Side-chain swaps in a nanobody against Rickettsia UPF0246 protein RC0754

Target, UPF0246 protein RC0754: MLAIISSAKTLNFEKLAPKTELTIPMFLTLTNKLLSTLQSYSENQLSKIMNISAKLALINKERFKDFDNQESKAAIFTYAGDVFNNIHIEKLTNHALNFLQSHLLIISGLYGVLKPLDTIKPYRLEMATKLNEINLTNFWQDEVTNYINKILAKQENKYLLNLASQEYSSVINPNKLKYQLVNVHFKENRNGKLSRIGINAKKARGAMVKVIANNLIDSPELLKNFSYLGYAFSTKHSSDNELVFIKS

Starting nanobody (numbered sequentially, not by an antibody scheme): QVQLVESGGGPVEAGGSLRLSCAASGRTVSRYLMAWFRQAPGKEREFLSVLAWRGTTLSIADSVKGRFTMSRDPAKITVYLQMNGLKPEDTAVYYCAAMRLVFRPGSYSPENVADWGQGTQVTVSS

The predicted pose of the binder on its target:
Amino acid sequence: MLAIISSAKTLNFEKLAPKTELTIPMFLTLTNKLLSTLQSYSENQLSKIMNISAKLALINKERFKDFDNQESKAAIFTYAGDVFNNIHIEKLTNHALNFLQSHLLIISGLYGVLKPLDTIKPYRLEMATKLNEINLTNFWQDEVTNYINKILAKQENKYLLNLASQEYSSVINPNKLKYQLVNVHFKENRNGKLSRIGINAKKARGAMVKVIANNLIDSPELLKNFSYLGYAFSTKHSSDNELVFIKS
Amino acid sequence: QVQLVESGGGPVEAGGSLRLSCAASGRTVSRYLMAWFRQAPGKEREFLSVLAWRGTTLSIADSVKGRFTMSRDPAKITVYLQMNGLKPEDTAVYYCAAMRLVFRPGSYSPENVADWGQGTQVTVSS
């Protein structure tokens, strides 16, 4: 089973890197193509394209200008925010971390797809960002989908577990994916209506990655016993392709 | 609900070996990790071992490490506990258990058990 999660906007390079073998992102040639476009923008153009402050635009202008000279760190130790903070990556054993290296991918607007221990440099580029002539979803769709197919072809249990947001999971081409996609939903009962509460769903996604790592989970069936922050599996609302967890 | 049936217990001499079996059945059996616990006279239930679904030992208690080995039949929902170098201190009721998922490595307690077997008595004589 291979899980996917979204990258985060926030990066923290202050975490200690593990003393384990680091890997290189698969699609650096395509990443460099996007970097050439990003490097051509002024601060004002970056601010408009990314919908960010002038201060953040300046920071990212300098990041892209000096990209090759920036220090790099392992992706899963560098991304911050509610998903990544709830993985508690610093508390995983080396065995659990190595399991994620072969069973987890991080979807990125700049890198396409990352293994947990792939080294990344400082950047900001969300998948929904429109570069002039480039739609990032279309740019990445075939390469990322084909890469996922190659990984899953070698796994015993050939499931793609979707823990990513719709923005990032949209890179998966449903017509080219060769294996079963299993979507995970975290919903809350609000006045008899099921709704998604974004911050709570992100925390639950991170906790599910932690549970996958700590229990070496390679099957969607084992996840039906997942329970976190009052979320529990709902057989009634679920199917073979849709795992629904409900908080009452 | 998961039904668990242990077998293979009985009397054994110190230094001897036993192999315990646990047959698991039920609609939801595939949703649980399989584990072994024991309860010595007048003591609390003690965690021994748990398997990852692929049959790799996920955790084993220090008290039995190197003497006890947990395994499973990939063709059957059956788990085994091979016990070697048995000591009088290993005298206990041995329980098969269906475990809930853990959020921390090495955090295995009776409170994380969804279903217990009936237990099988192991008695080690000196």

All structures here are models, and every outcome is a prediction drawn from them rather than a measurement.

1. The first mutant was Arg31Ile/Tyr32Leu, in CDR1. Arg31 had formed a salt bridge with the target's Glu221, lain against Lys224 and hydrogen-bonded through its backbone to Asn225, which Tyr32 also touched. Predicted binding was greatly reduced, so the starting design remained the reference. The mutant could not be placed reliably on the target. Losing the charge, the aromatic ring or both may have been responsible.

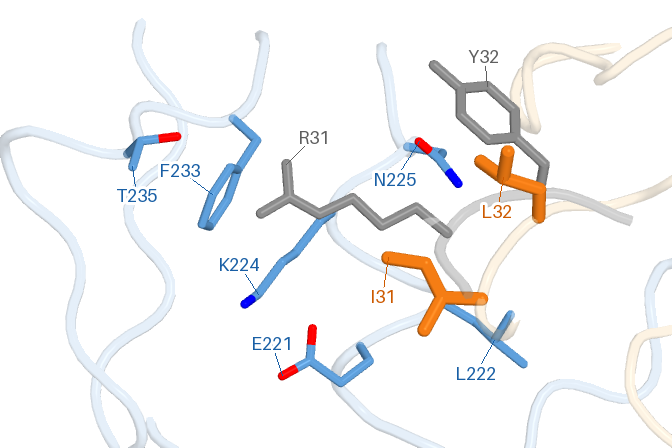
Arg31Ile/Tyr32Leu near target Glu221, Lys224 and Asn225, with old side chains gray, new ones orange and target residues blue. Only one of the repeated predictions is pictured each time, with dashes for its possible hydrogen bonds; the description keeps to bonds found in a majority of the models.

2. Next came Leu58Val/Arg104Trp. Leu58 in CDR2 had rested on the target's Asn215 and Leu216, while Arg104 in CDR3 only grazed Asn214. Predicted affinity rose, and this mutant became the reference. Val58 kept the same partners, and Trp104 reached target His88, Lys91 and Lys210. A broad, neutral ring plausibly suited those lysines better than another positive charge, though neither swap was tested alone. Elsewhere, binder Tyr108 gained a hydrogen bond to the target's Asn214 backbone, and binder Arg54 lost its salt bridge to Glu156.

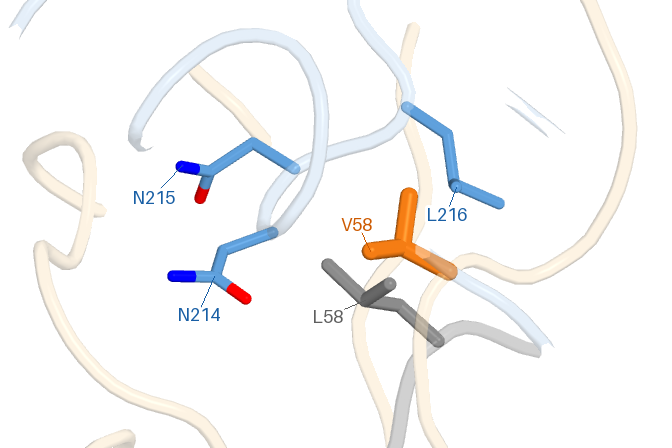
Leu58Val beside target Asn214, Asn215 and Leu216.

3. Arg31His/Leu33Gln changed the CDR1 arginine paired with target Glu221 and a leucine lying against target Asn215 and Leu222. This was a poorer predicted binder than the reference. His31 retained only the Lys224 contact, while Gln33 stayed on Leu222 and hydrogen-bonded to the Asn215 backbone. That new bond apparently did not make up for the lost salt bridge or for putting a polar group against a leucine.

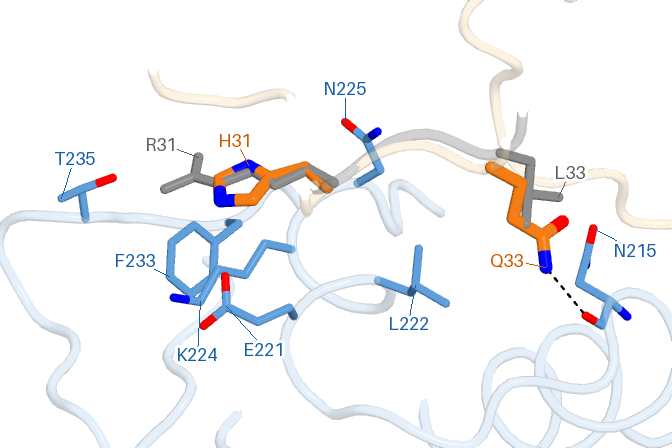
Arg31His/Leu33Gln with target Asn215, Glu221, Leu222 and Lys224.

4. Arg31Thr/Pro105Gly replaced the same arginine along with a CDR3 proline that sat against the target's Thr93 and Asn214. Predicted affinity fell, and both swaps were dropped. Thr31 still touched Glu221 and Lys224 and added a hydrogen bond to Asn225, but could form no salt bridge. Gly105 merely brushed Asn214, and glycine may also have loosened a loop that proline had stiffened.

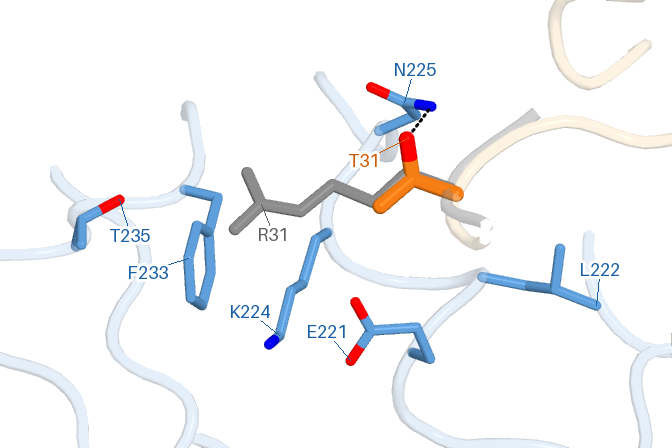
Arg31Thr near target Glu221, Lys224 and Asn225.

5. Ser30Arg/Tyr108Lys altered two hydrogen-bonding residues: Ser30 in CDR1 had bonded to target Glu221, and Tyr108 in CDR3 to Asn215 and the Asn214 backbone. The mutant was expected to be a weaker binder, so the reference stood. Arg30 only skimmed Glu221 and Leu222, and Lys108 made no lasting contact. The lost hydrogen bonds were the likely cost, and placing arginine near a glutamate had not been enough to create a salt bridge.

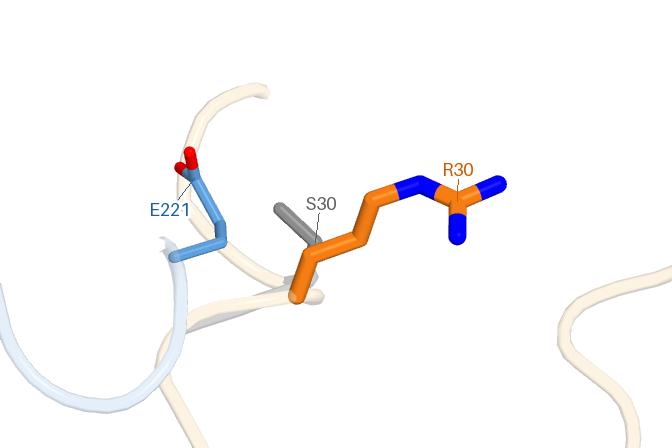
Ser30Arg beside target Glu221.

6. In Tyr32Ile/Leu101Trp, the CDR1 tyrosine had touched target Asn225, and the CDR3 leucine had nestled among Val211, Asn215 and Ile217. Predicted affinity fell sharply, and the mutant was discarded. No dependable model of the complex emerged. Tryptophan may have been too bulky for that largely hydrophobic spot, but the loss of Tyr32 could equally have been to blame.

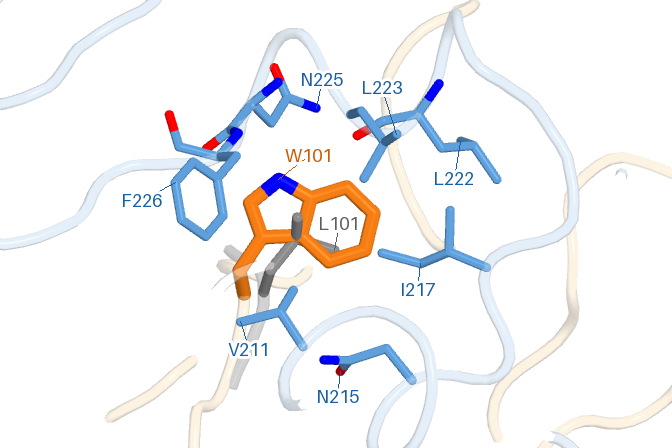
Leu101Trp among target Val211, Asn215, Ile217 and Phe226.

7. Leu101Ser/Phe103Tyr changed that leucine again, together with Phe103, which had contacted target Lys210, Val211, Phe226 and Tyr228 and bonded through its backbone to Asn214. The result was a far poorer predicted binder and was not kept. Its position on the target was uncertain, so contacts could not explain the drop. Chemically, shrinking leucine to a polar serine next to Val211 and Ile217 was the more drastic change.

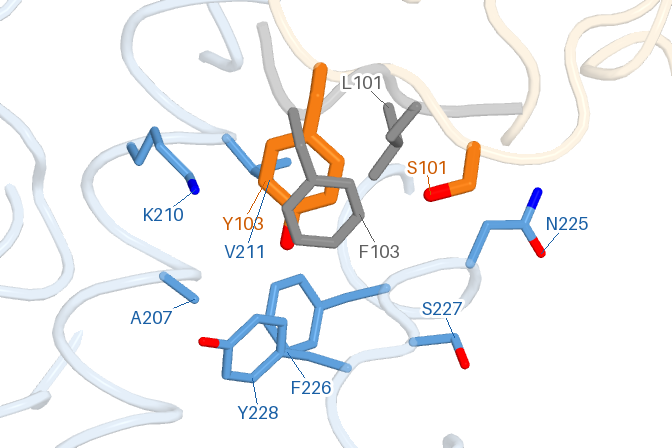
Leu101Ser/Phe103Tyr with target Lys210, Val211, Phe226 and Tyr228.

8. Arg31Lys/Gly55Ser exchanged Glu221's salt-bridge partner for another base and added a side chain in CDR2, where Gly55 had lightly touched target Glu156. Predicted binding was reduced, leaving the reference as it was. Lys31 kept the Lys224 contact and the backbone bond to Asn225 but no longer engaged Glu221, while Ser55 gained a backbone hydrogen bond to target Asp218. Arginine's reach and forked tip seemed to matter beyond its charge.

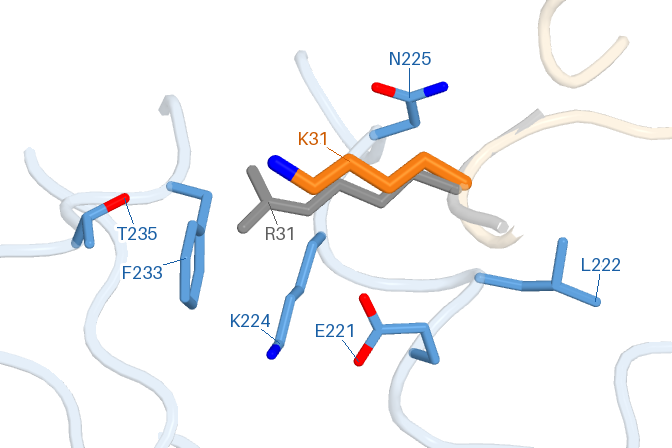
Arg31Lys near target Glu221, Lys224 and Asn225.

9. Ala52Ser/Phe103Tyr added a hydroxyl at each position. Ala52 in CDR2 had been in marginal contact with target Leu222, and Phe103 lay against Lys210, Val211, Phe226 and Tyr228. Predicted binding was improved, making this the new reference. Tyr103 gave up Lys210 and Tyr228 but held Val211, Phe226 and the Asn214 bond, and added a hydrogen bond to the target's Ser227 backbone. Ser52 only grazed Asn215 and Leu216, although nearby binder residues Thr56 and Thr57 picked up target Leu216 and His95, respectively, so either swap could have helped. The result also pointed to Leu101Ser as the problem in mutant 7.

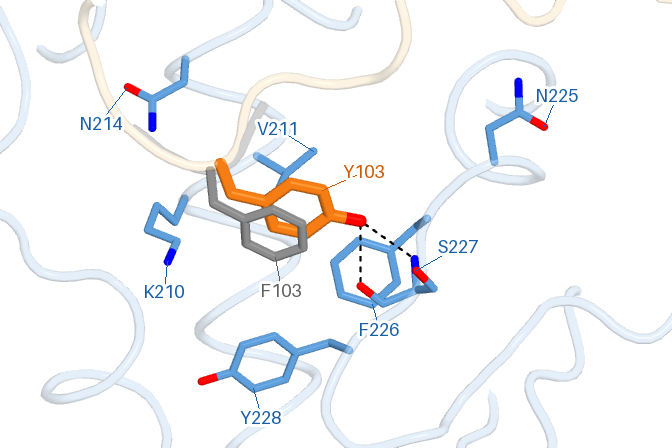
Phe103Tyr with target Val211, Asn214, Phe226 and Ser227.

10. Arg54Ser/Leu101Phe followed. In the current reference, Arg54 in CDR2 formed salt bridges with target Glu156 and Asp218, and Leu101 touched Val211, Asn215, Ile217, Asn225 and Phe226. This mutant was expected to be a stronger binder and took over as the reference. Ser54 had little contact with either acid, but binder Trp53 settled against target Glu156 and Asn157. Phe101 kept the leucine's partners and probably filled the space between them more fully. Exposed salt bridges often contribute little, which may be why these could be spared.

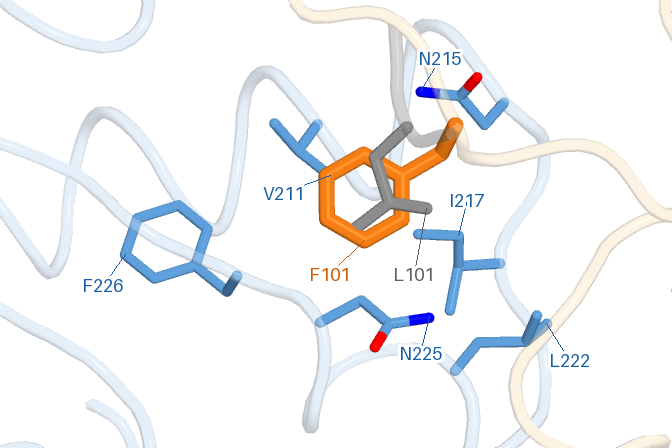
Leu101Phe among target Val211, Ile217, Asn225 and Phe226.

11. Ser30Leu/Leu33Glu returned to CDR1, where Ser30 lay against target Glu221 and Leu33 against Asn215 and Leu222. Predicted affinity dropped steeply, and neither swap was carried forward. The model gave no trustworthy placement. A glutamate against hydrophobic Leu222, close to acidic Glu221, would plausibly be costly, and Leu30 may have crowded Glu221.

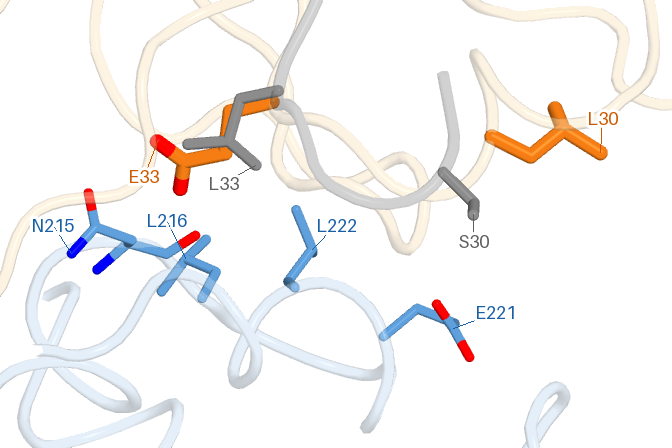
Ser30Leu/Leu33Glu with target Asn215, Glu221 and Leu222.

12. Arg31Ile/Phe101Ile put isoleucine in place of both the arginine bridging to target Glu221 and the ring sitting among Val211, Asn215, Ile217, Asn225 and Phe226. Predicted binding was reduced, and the reference was retained. Ile31 contacted only Asn225, and Ile101 lost Ile217 and Asn225, suggesting a poorer fit at both sites. Because Ile31 still allowed a modelled complex here, Tyr32Leu became the likelier cause of the collapse in mutant 1.

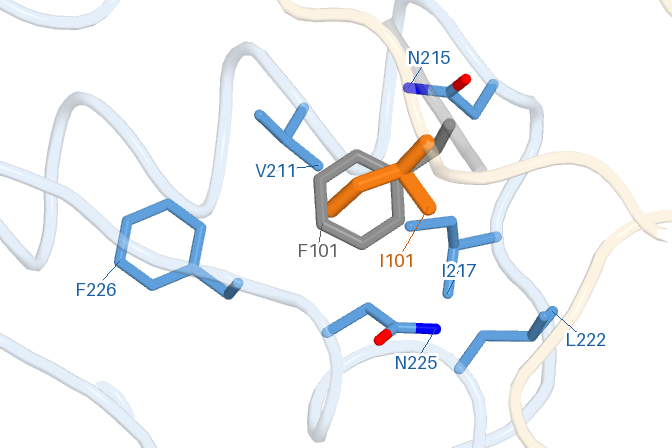
Phe101Ile among target Val211, Ile217, Asn225 and Phe226.

13. Arg31Lys/Tyr32Ile again changed Glu221's partner, along with Tyr32, which by now only brushed target Leu222 and Asn225. The mutant was expected to be a much weaker binder and was set aside. No reliable complex was obtained. Lys31 had been less damaging in mutant 8, so suspicion fell on Ile32. Tyrosine's slight contacts did not explain such a drop; it may instead have supported the binder's own loops.

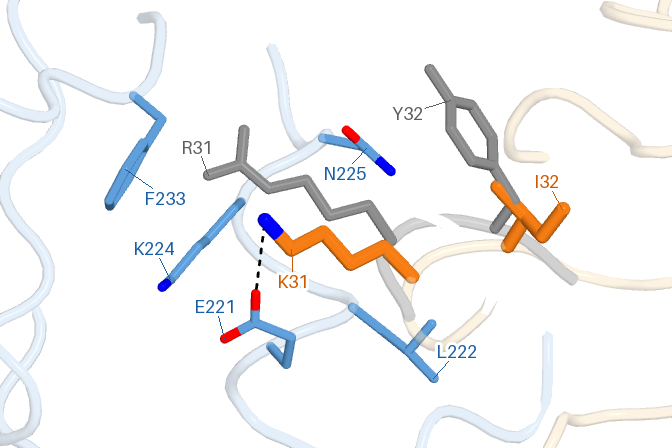
Arg31Lys/Tyr32Ile near target Glu221, Leu222, Lys224 and Asn225.

14. Tyr32Trp/Tyr108Arg replaced the tyrosine at the edge of target Leu222 and Asn225 and the one hydrogen-bonded to Asn215. Predicted binding was greatly reduced. Neither new residue held a steady contact, and binder Ser30 and Trp53 lost contacts too. This suggested a wider disturbance of the interface, though the two swaps could not be separated.

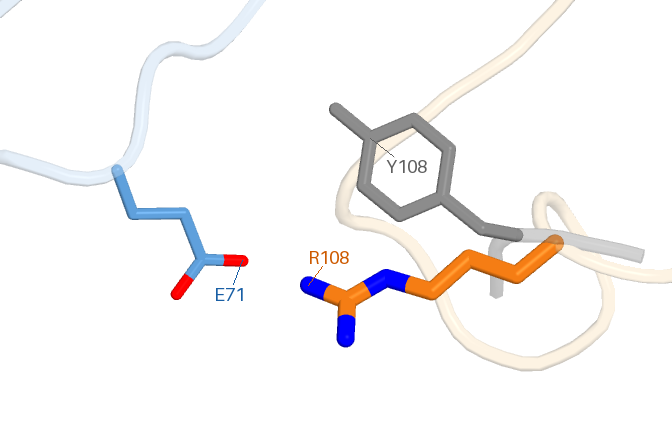
Tyr108Arg shown with target Glu71.

The best design was mutant 10, a far better predicted binder than the start, carrying Ala52Ser/Arg54Ser/Leu58Val/Leu101Phe/Phe103Tyr/Arg104Trp.

Final sequence: QVQLVESGGGPVEAGGSLRLSCAASGRTVSRYLMAWFRQAPGKEREFLSVLSWSGTTVSIADSVKGRFTMSRDPAKITVYLQMNGLKPEDTAVYYCAAMRFVYWPGSYSPENVADWGQGTQVTVSS

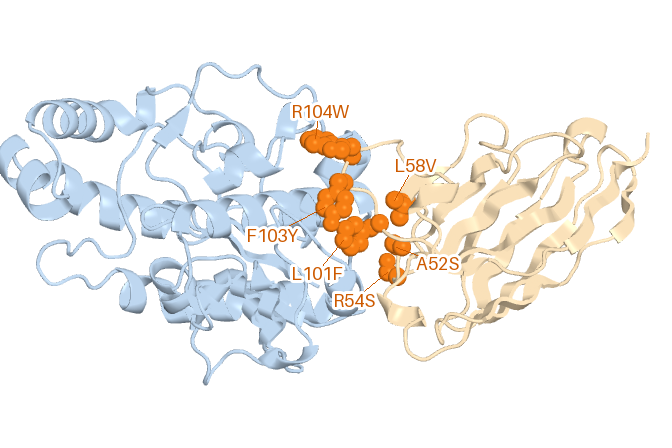
The final complex, with the target pale blue, the binder pale orange and side chains that differ from the start as orange spheres.

The predictions favored an aromatic CDR3 against this target: Phe101 in the site around target Val211, Ile217 and Phe226, Tyr103 reaching the Ser227 backbone, and Trp104 against His88, Lys91 and Lys210. Backbone hydrogen bonds to target Asn214 and Asn215 accompanied these rings, with binder Pro105 and Tyr108 alongside. In CDR1, they favored a small Ser30, Arg31 paired with target Glu221, tyrosine at 32 and a hydrophobic Leu33 against target Leu222. CDR2 was more forgiving, accepting serine at 52 and 54 and valine at 58.

The models argued against replacing binder Arg31 (even with lysine), Tyr32 or Pro105, against polar residues at 33 and basic ones at 108, and against serine, isoleucine or tryptophan at 101. Since every swap came paired with another, these single-position preferences remain inferences.